# Nanobody substitutions against a VOC family protein

Target, a VOC family protein from Actinomycetota: MVSFIKSVTFDCREPLRVAAFWAEALGSNVDEDSTPNRAWVEAAGWGGPSLWFIRVPEGKVAKNRQHFDLRPTSNAAEEVRRLVALGARVIQEGGGLVVMADPEGNEFCVE

Starting nanobody, numbered sequentially along the chain: QVQLVESGGGLVQPGRSLRLSCAASGYISSAFSRAWYRQAPGKQRELVASIYSRGRTKYADSVKGRFTISRDNGKNTVYLQMNSLKPEDTAVYYCNVRASDYWGQGTQVTVSS

All structures and binding effects here are model predictions, and experiments might show otherwise.

## Round 1: S30H

Problem: Is S30H predicted to bind less or more avidly than the parent, the best design so far?

Solution: About equally. In CDR1, Ser30 hydrogen-bonds to Glu24 on a target helix, whereas histidine only grazes it. That bond appears dispensable, perhaps because the binder's Tyr27 and Ser29 also engage Glu24. Ser30 stays.

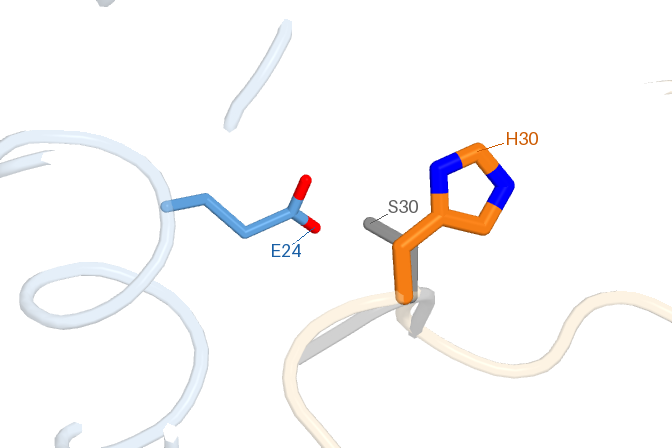
S30H near target Glu24, with the old side chain gray, the new one orange and target residues blue. Only one of the repeated predictions is pictured each time, with dashes for its possible hydrogen bonds; only those that persist from model to model count as bonds in the text.

## Round 2: S29Y

Problem: Up, down or flat: predicted binding after S29Y?

Solution: Down. CDR1's Ser29 hydrogen-bonds to target Glu24. The tyrosine variant has no reliable pose, so crowding by the ring is only a possibility. Ser29 stays.

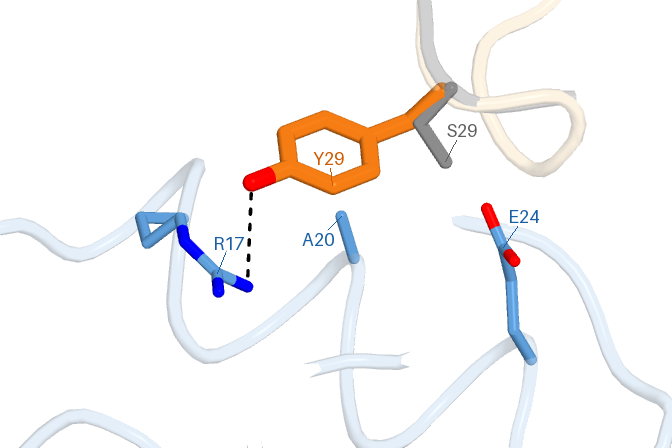
S29Y with target Arg17, Ala20 and Glu24.

## Round 3: S50G

Problem: In which direction, if any, does S50G move predicted binding?

Solution: Downward. Ser50 in CDR2 only brushes target Glu32, and the glycine variant cannot be placed confidently. Glycine may loosen the local backbone, but so faint a contact explains little. Ser50 stays.

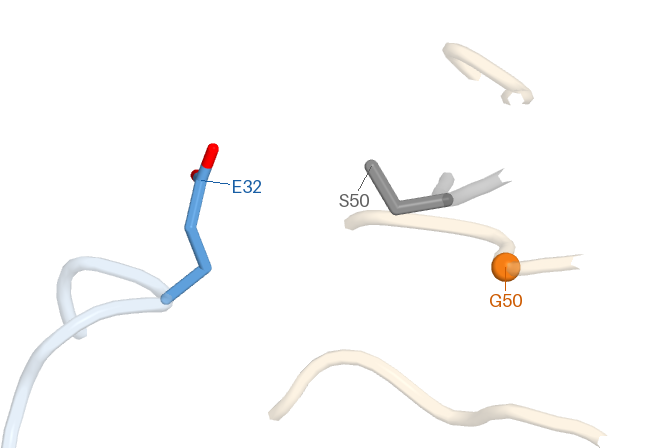
S50G with target Glu32.

## Round 4: S50N

Problem: Is S50N modelled as a stronger or weaker binder than the parent?

Solution: Neither. Asparagine, like serine, sits at the edge of target Glu32. The binder's Tyr52 stops packing against target Asn29, and its Lys58 loses a salt bridge to Glu32, without evident cost. Having some polar side chain here may suffice. Ser50 stays.

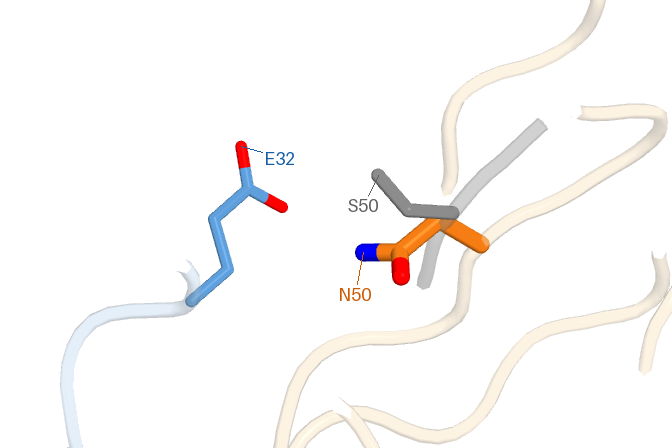
S50N with target Glu32.

## Round 5: S33G

Problem: Should we expect S33G to bind less or more avidly?

Solution: About equally. CDR1's Ser33 lightly touches target Val30 and Glu32, while glycine makes no lasting contact. The hydroxyl seems to contribute little in this parent, which is retained.

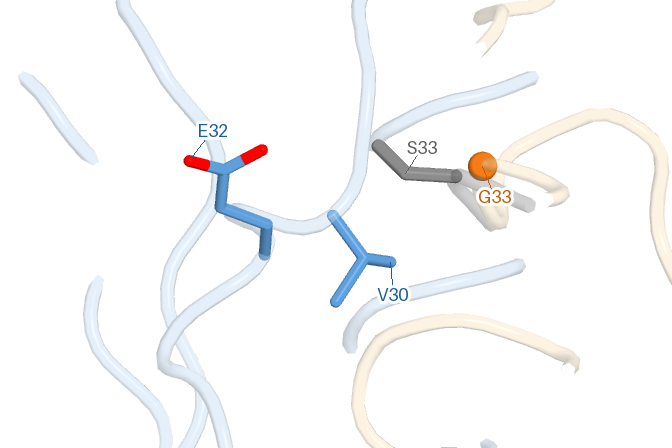
S33G with target Val30 and Glu32.

## Round 6: Y52N

Problem: Does computed binding go up, go down or stay flat after Y52N?

Solution: Up. CDR2's Tyr52 packs against target Asn29 and Glu32 and hydrogen-bonds to the latter; asparagine merely skims Asn29. Elsewhere, the binder's Ala31 gains packing against target Ala20, and its Ser53 trades a hydrogen bond to Asn29 for packing. Removing the ring may let neighbors settle closer. Y52N joins the parent.

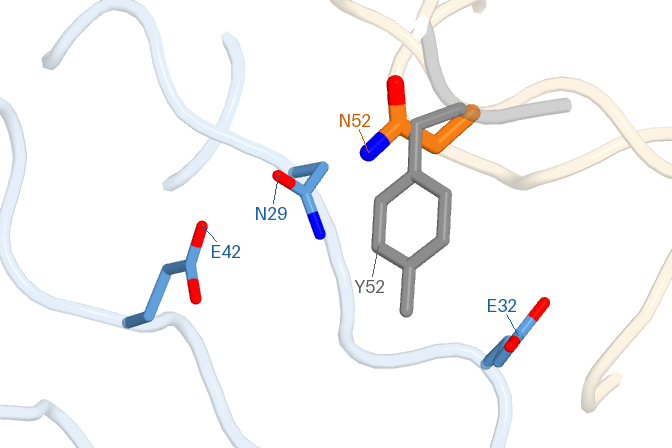
Y52N with target Asn29, Glu32 and Glu42.

## Round 7: S30T

Problem: Which way does predicted binding shift with S30T?

Solution: Neither way. Threonine keeps a hydroxyl and preserves this CDR1 position's hydrogen bond to target Glu24. Its extra methyl brings no apparent benefit, so Ser30 stays.

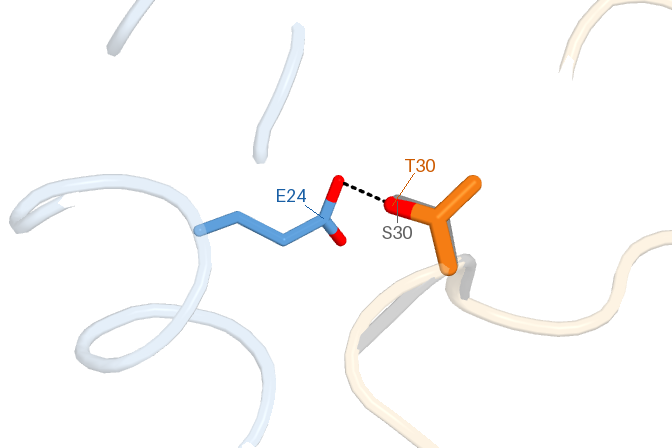
S30T with target Glu24.

## Round 8: S100R

Problem: Which describes S100R in the predictions, a stronger binder or a weaker one?

Solution: A weaker one. CDR3's Ser100 grazes Leu16 on a target helix. Arginine packs against it, and the binder's Arg54 gains packing against target Ser28. A long, charged side chain may suit the nonpolar leucine poorly despite the added contact. Ser100 stays.

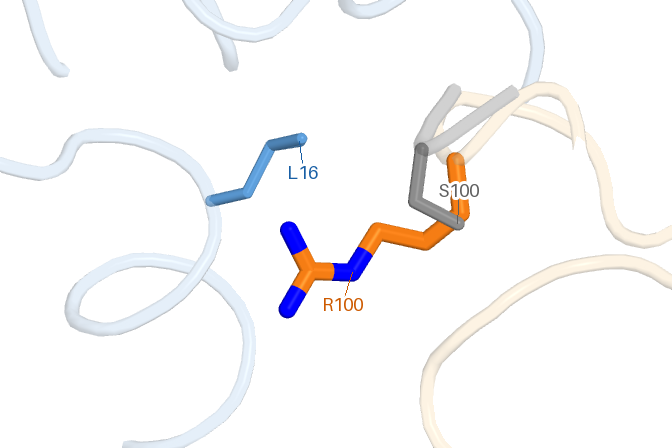
S100R with target Leu16.

## Round 9: K58G

Problem: Is K58G expected to bind less or more avidly than the parent?

Solution: Less avidly. CDR2's Lys58 forms a salt bridge with target Glu32, which glycine cannot replace. The binder's Arg98 also loses its bridge to target Asp33. Positive charge facing this acidic loop probably matters, although S50N tolerates losing the Lys58 bridge while retaining the lysine. Lys58 stays.

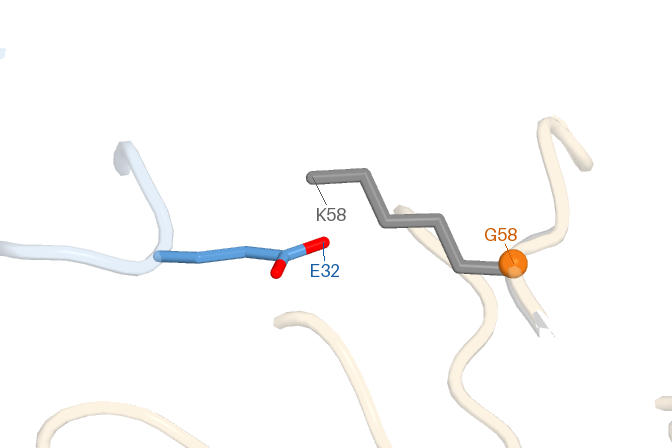
K58G with target Glu32.

## Round 10: S29K

Problem: Up, down or flat: modelled binding after S29K?

Solution: Sharply down. Lysine might seem a natural partner for target Glu24, but replacing the hydrogen-bonding CDR1 serine leaves no trustworthy pose. As with tyrosine, size may be the obstacle. Ser29 stays.

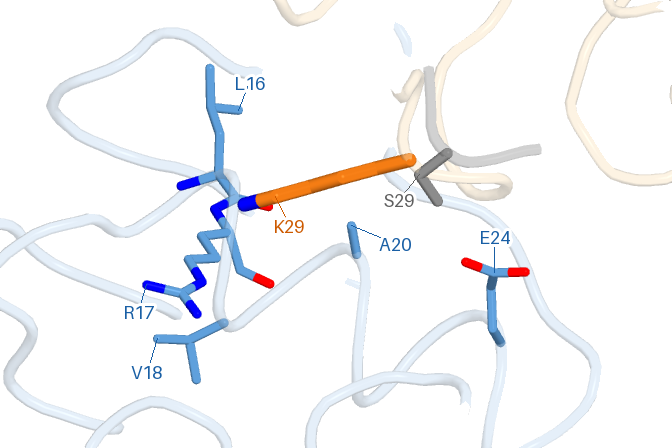
S29K laid onto the parent's pose, with target Leu16, Arg17, Val18, Ala20 and Glu24.

## Round 11: S29F

Problem: In which direction, if any, does S29F move computed binding?

Solution: Downward. Phenylalanine gives up serine's hydrogen bond to target Glu24 and packs against that residue and target Ala20. The binder's Ala31 gains packing and a backbone hydrogen bond with Glu24, without compensating. Tyrosine, lysine and phenylalanine together suggest a need for something small and polar. Ser29 stays.

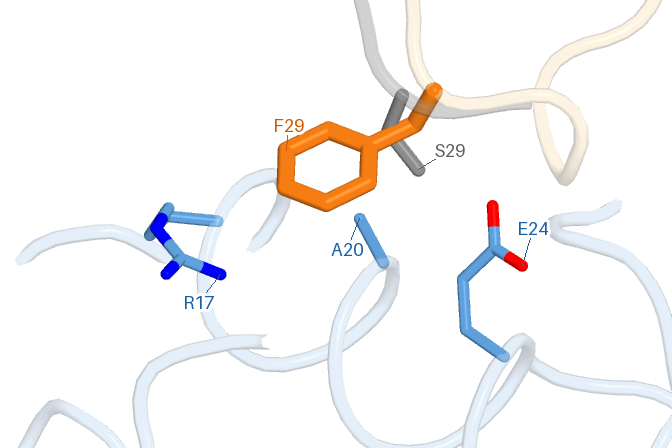
S29F with target Arg17, Ala20 and Glu24.

## Round 12: F32W

Problem: Is F32W a stronger or weaker predicted binder than the parent?

Solution: Much weaker. CDR1's Phe32 nestles against the target's nonpolar Leu16, Ala20 and Val30. Tryptophan yields no dependable pose, plausibly because its larger ring system overfills this patch. Phe32 stays.

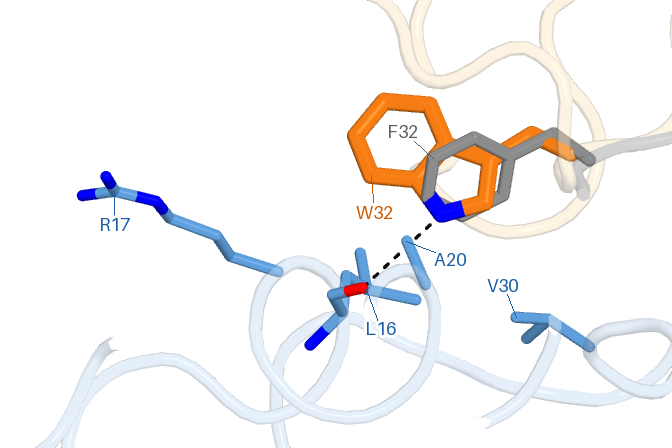
F32W with target Leu16, Arg17, Ala20 and Val30.

## Round 13: S100T

Problem: Should we expect S100T to bind less or more avidly?

Solution: More avidly. Threonine and serine both only brush target Leu16, so the contacts do not explain the gain. Unlike arginine, threonine is compact and uncharged, and its methyl may suit the leucine or steady CDR3. S100T joins Y52N in the parent.

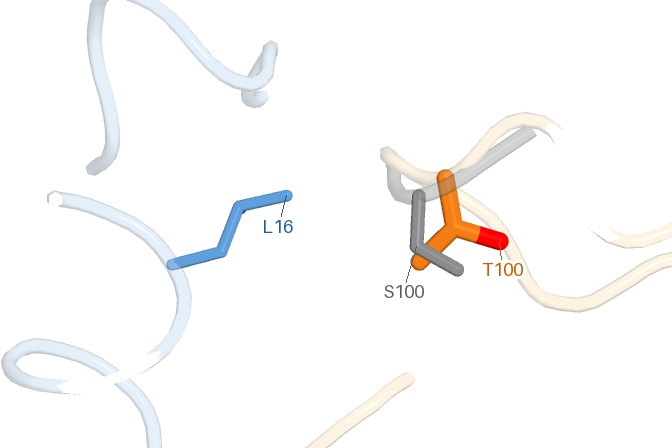
S100T with target Leu16.

## Round 14: Y27K

Problem: Up, down or flat: predicted binding after Y27K?

Solution: Flat. CDR1's Tyr27 hydrogen-bonds to target Glu24. Lysine forms no salt bridge there and instead grazes target Ala85, suggesting that the original bond is expendable. Tyr27 stays.

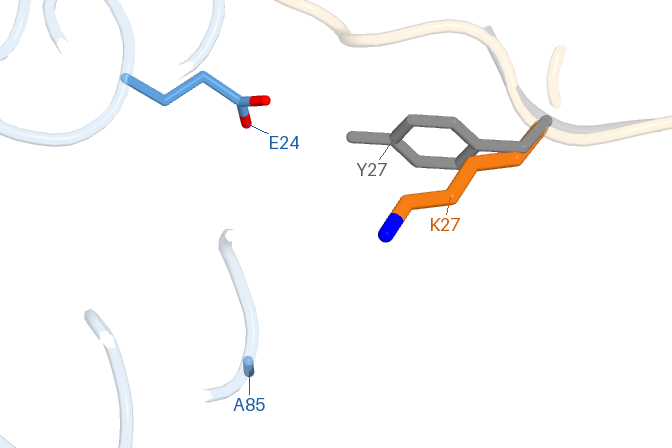
Y27K with target Glu24 and Ala85.

## Round 15: S53G

Problem: Which way does modelled binding shift with S53G?

Solution: Upward. In this parent, CDR2's Ser53 hydrogen-bonds to the backbone of target Ser28. Glycine only skims target Asn29, while the binder's Ser33 now packs against target Glu32. Extra room or backbone freedom may help the loops fit together. S53G joins the parent.

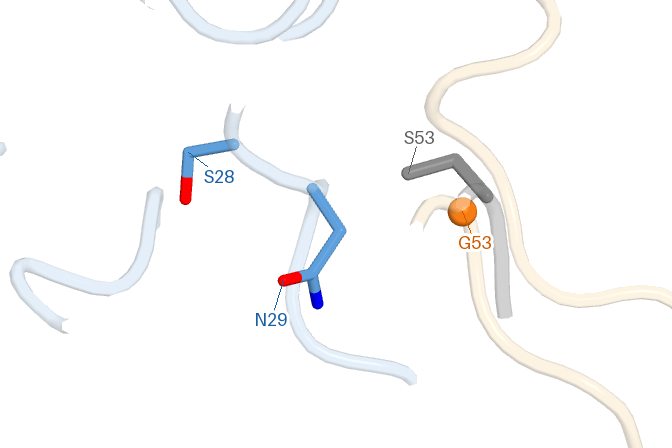
S53G with target Ser28 and Asn29.

## Round 16: Y27F

Problem: Is Y27F expected to be a stronger or weaker binder?

Solution: Neither. Removing the tyrosine hydroxyl ends its hydrogen bond to target Glu24, and phenylalanine keeps no steady contact. As with lysine, the loss seems to cost little. Tyr27 stays.

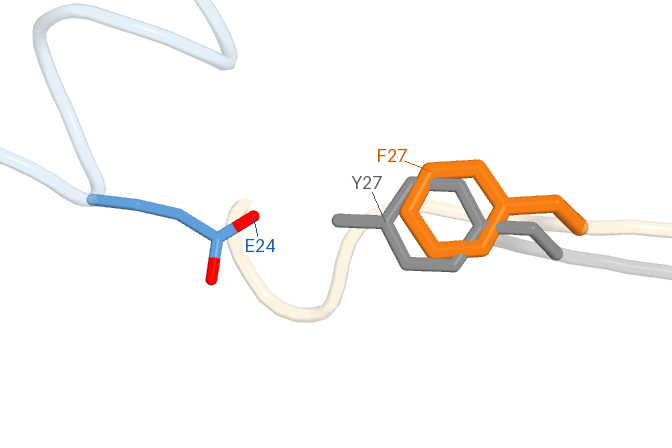
Y27F with target Glu24.

## What this target wants

The best design is Y52N+S53G+S100T. It is predicted to bind far better than the starting nanobody, with moderate confidence in the modelled interface.

Final sequence: QVQLVESGGGLVQPGRSLRLSCAASGYISSAFSRAWYRQAPGKQRELVASINGRGRTKYADSVKGRFTISRDNGKNTVYLQMNSLKPEDTAVYYCNVRATDYWGQGTQVTVSS

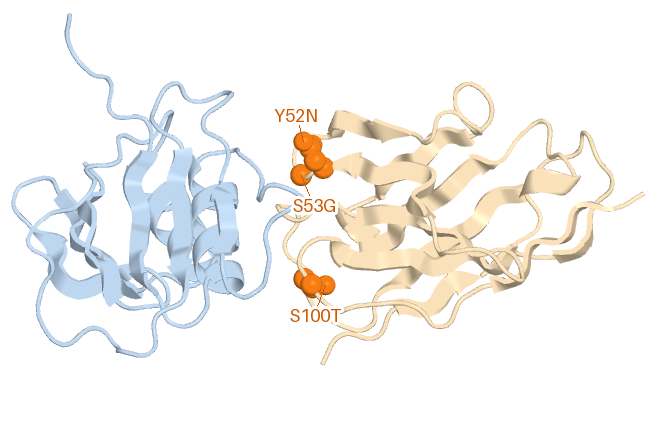
The final complex, with the target pale blue, the binder pale orange and side chains that differ from the start as orange spheres.

In CDR1, the predictions favor Phe32 against the target's nonpolar Leu16, Ala20 and Val30, and a small hydroxyl at position 29 facing target Glu24. Binder positions 27 and 30 are more forgiving. The binder's Ala31 adds a backbone-to-backbone hydrogen bond with target Val30.

The target's acidic loop residues are met by positive charge: binder Lys58 pairs with Glu32, Arg98 with Glu32 and Asp33, and Arg54 and Arg56 with Glu42. Of these, only Lys58 is tested by substitution. The binder's Ser50 also hydrogen-bonds to Glu32 in the final model.

The predictions further favor smaller CDR2 residues, Asn52 and Gly53, and a compact Thr100 beside target Leu16. They disfavor large side chains at binder position 29, tryptophan at 32, arginine at 100, and glycine at 50 or 58. Added contact alone is a poor guide here: S29F and S100R gain packing yet weaken predicted binding, while Y52N and S53G give up hydrogen bonds and improve it.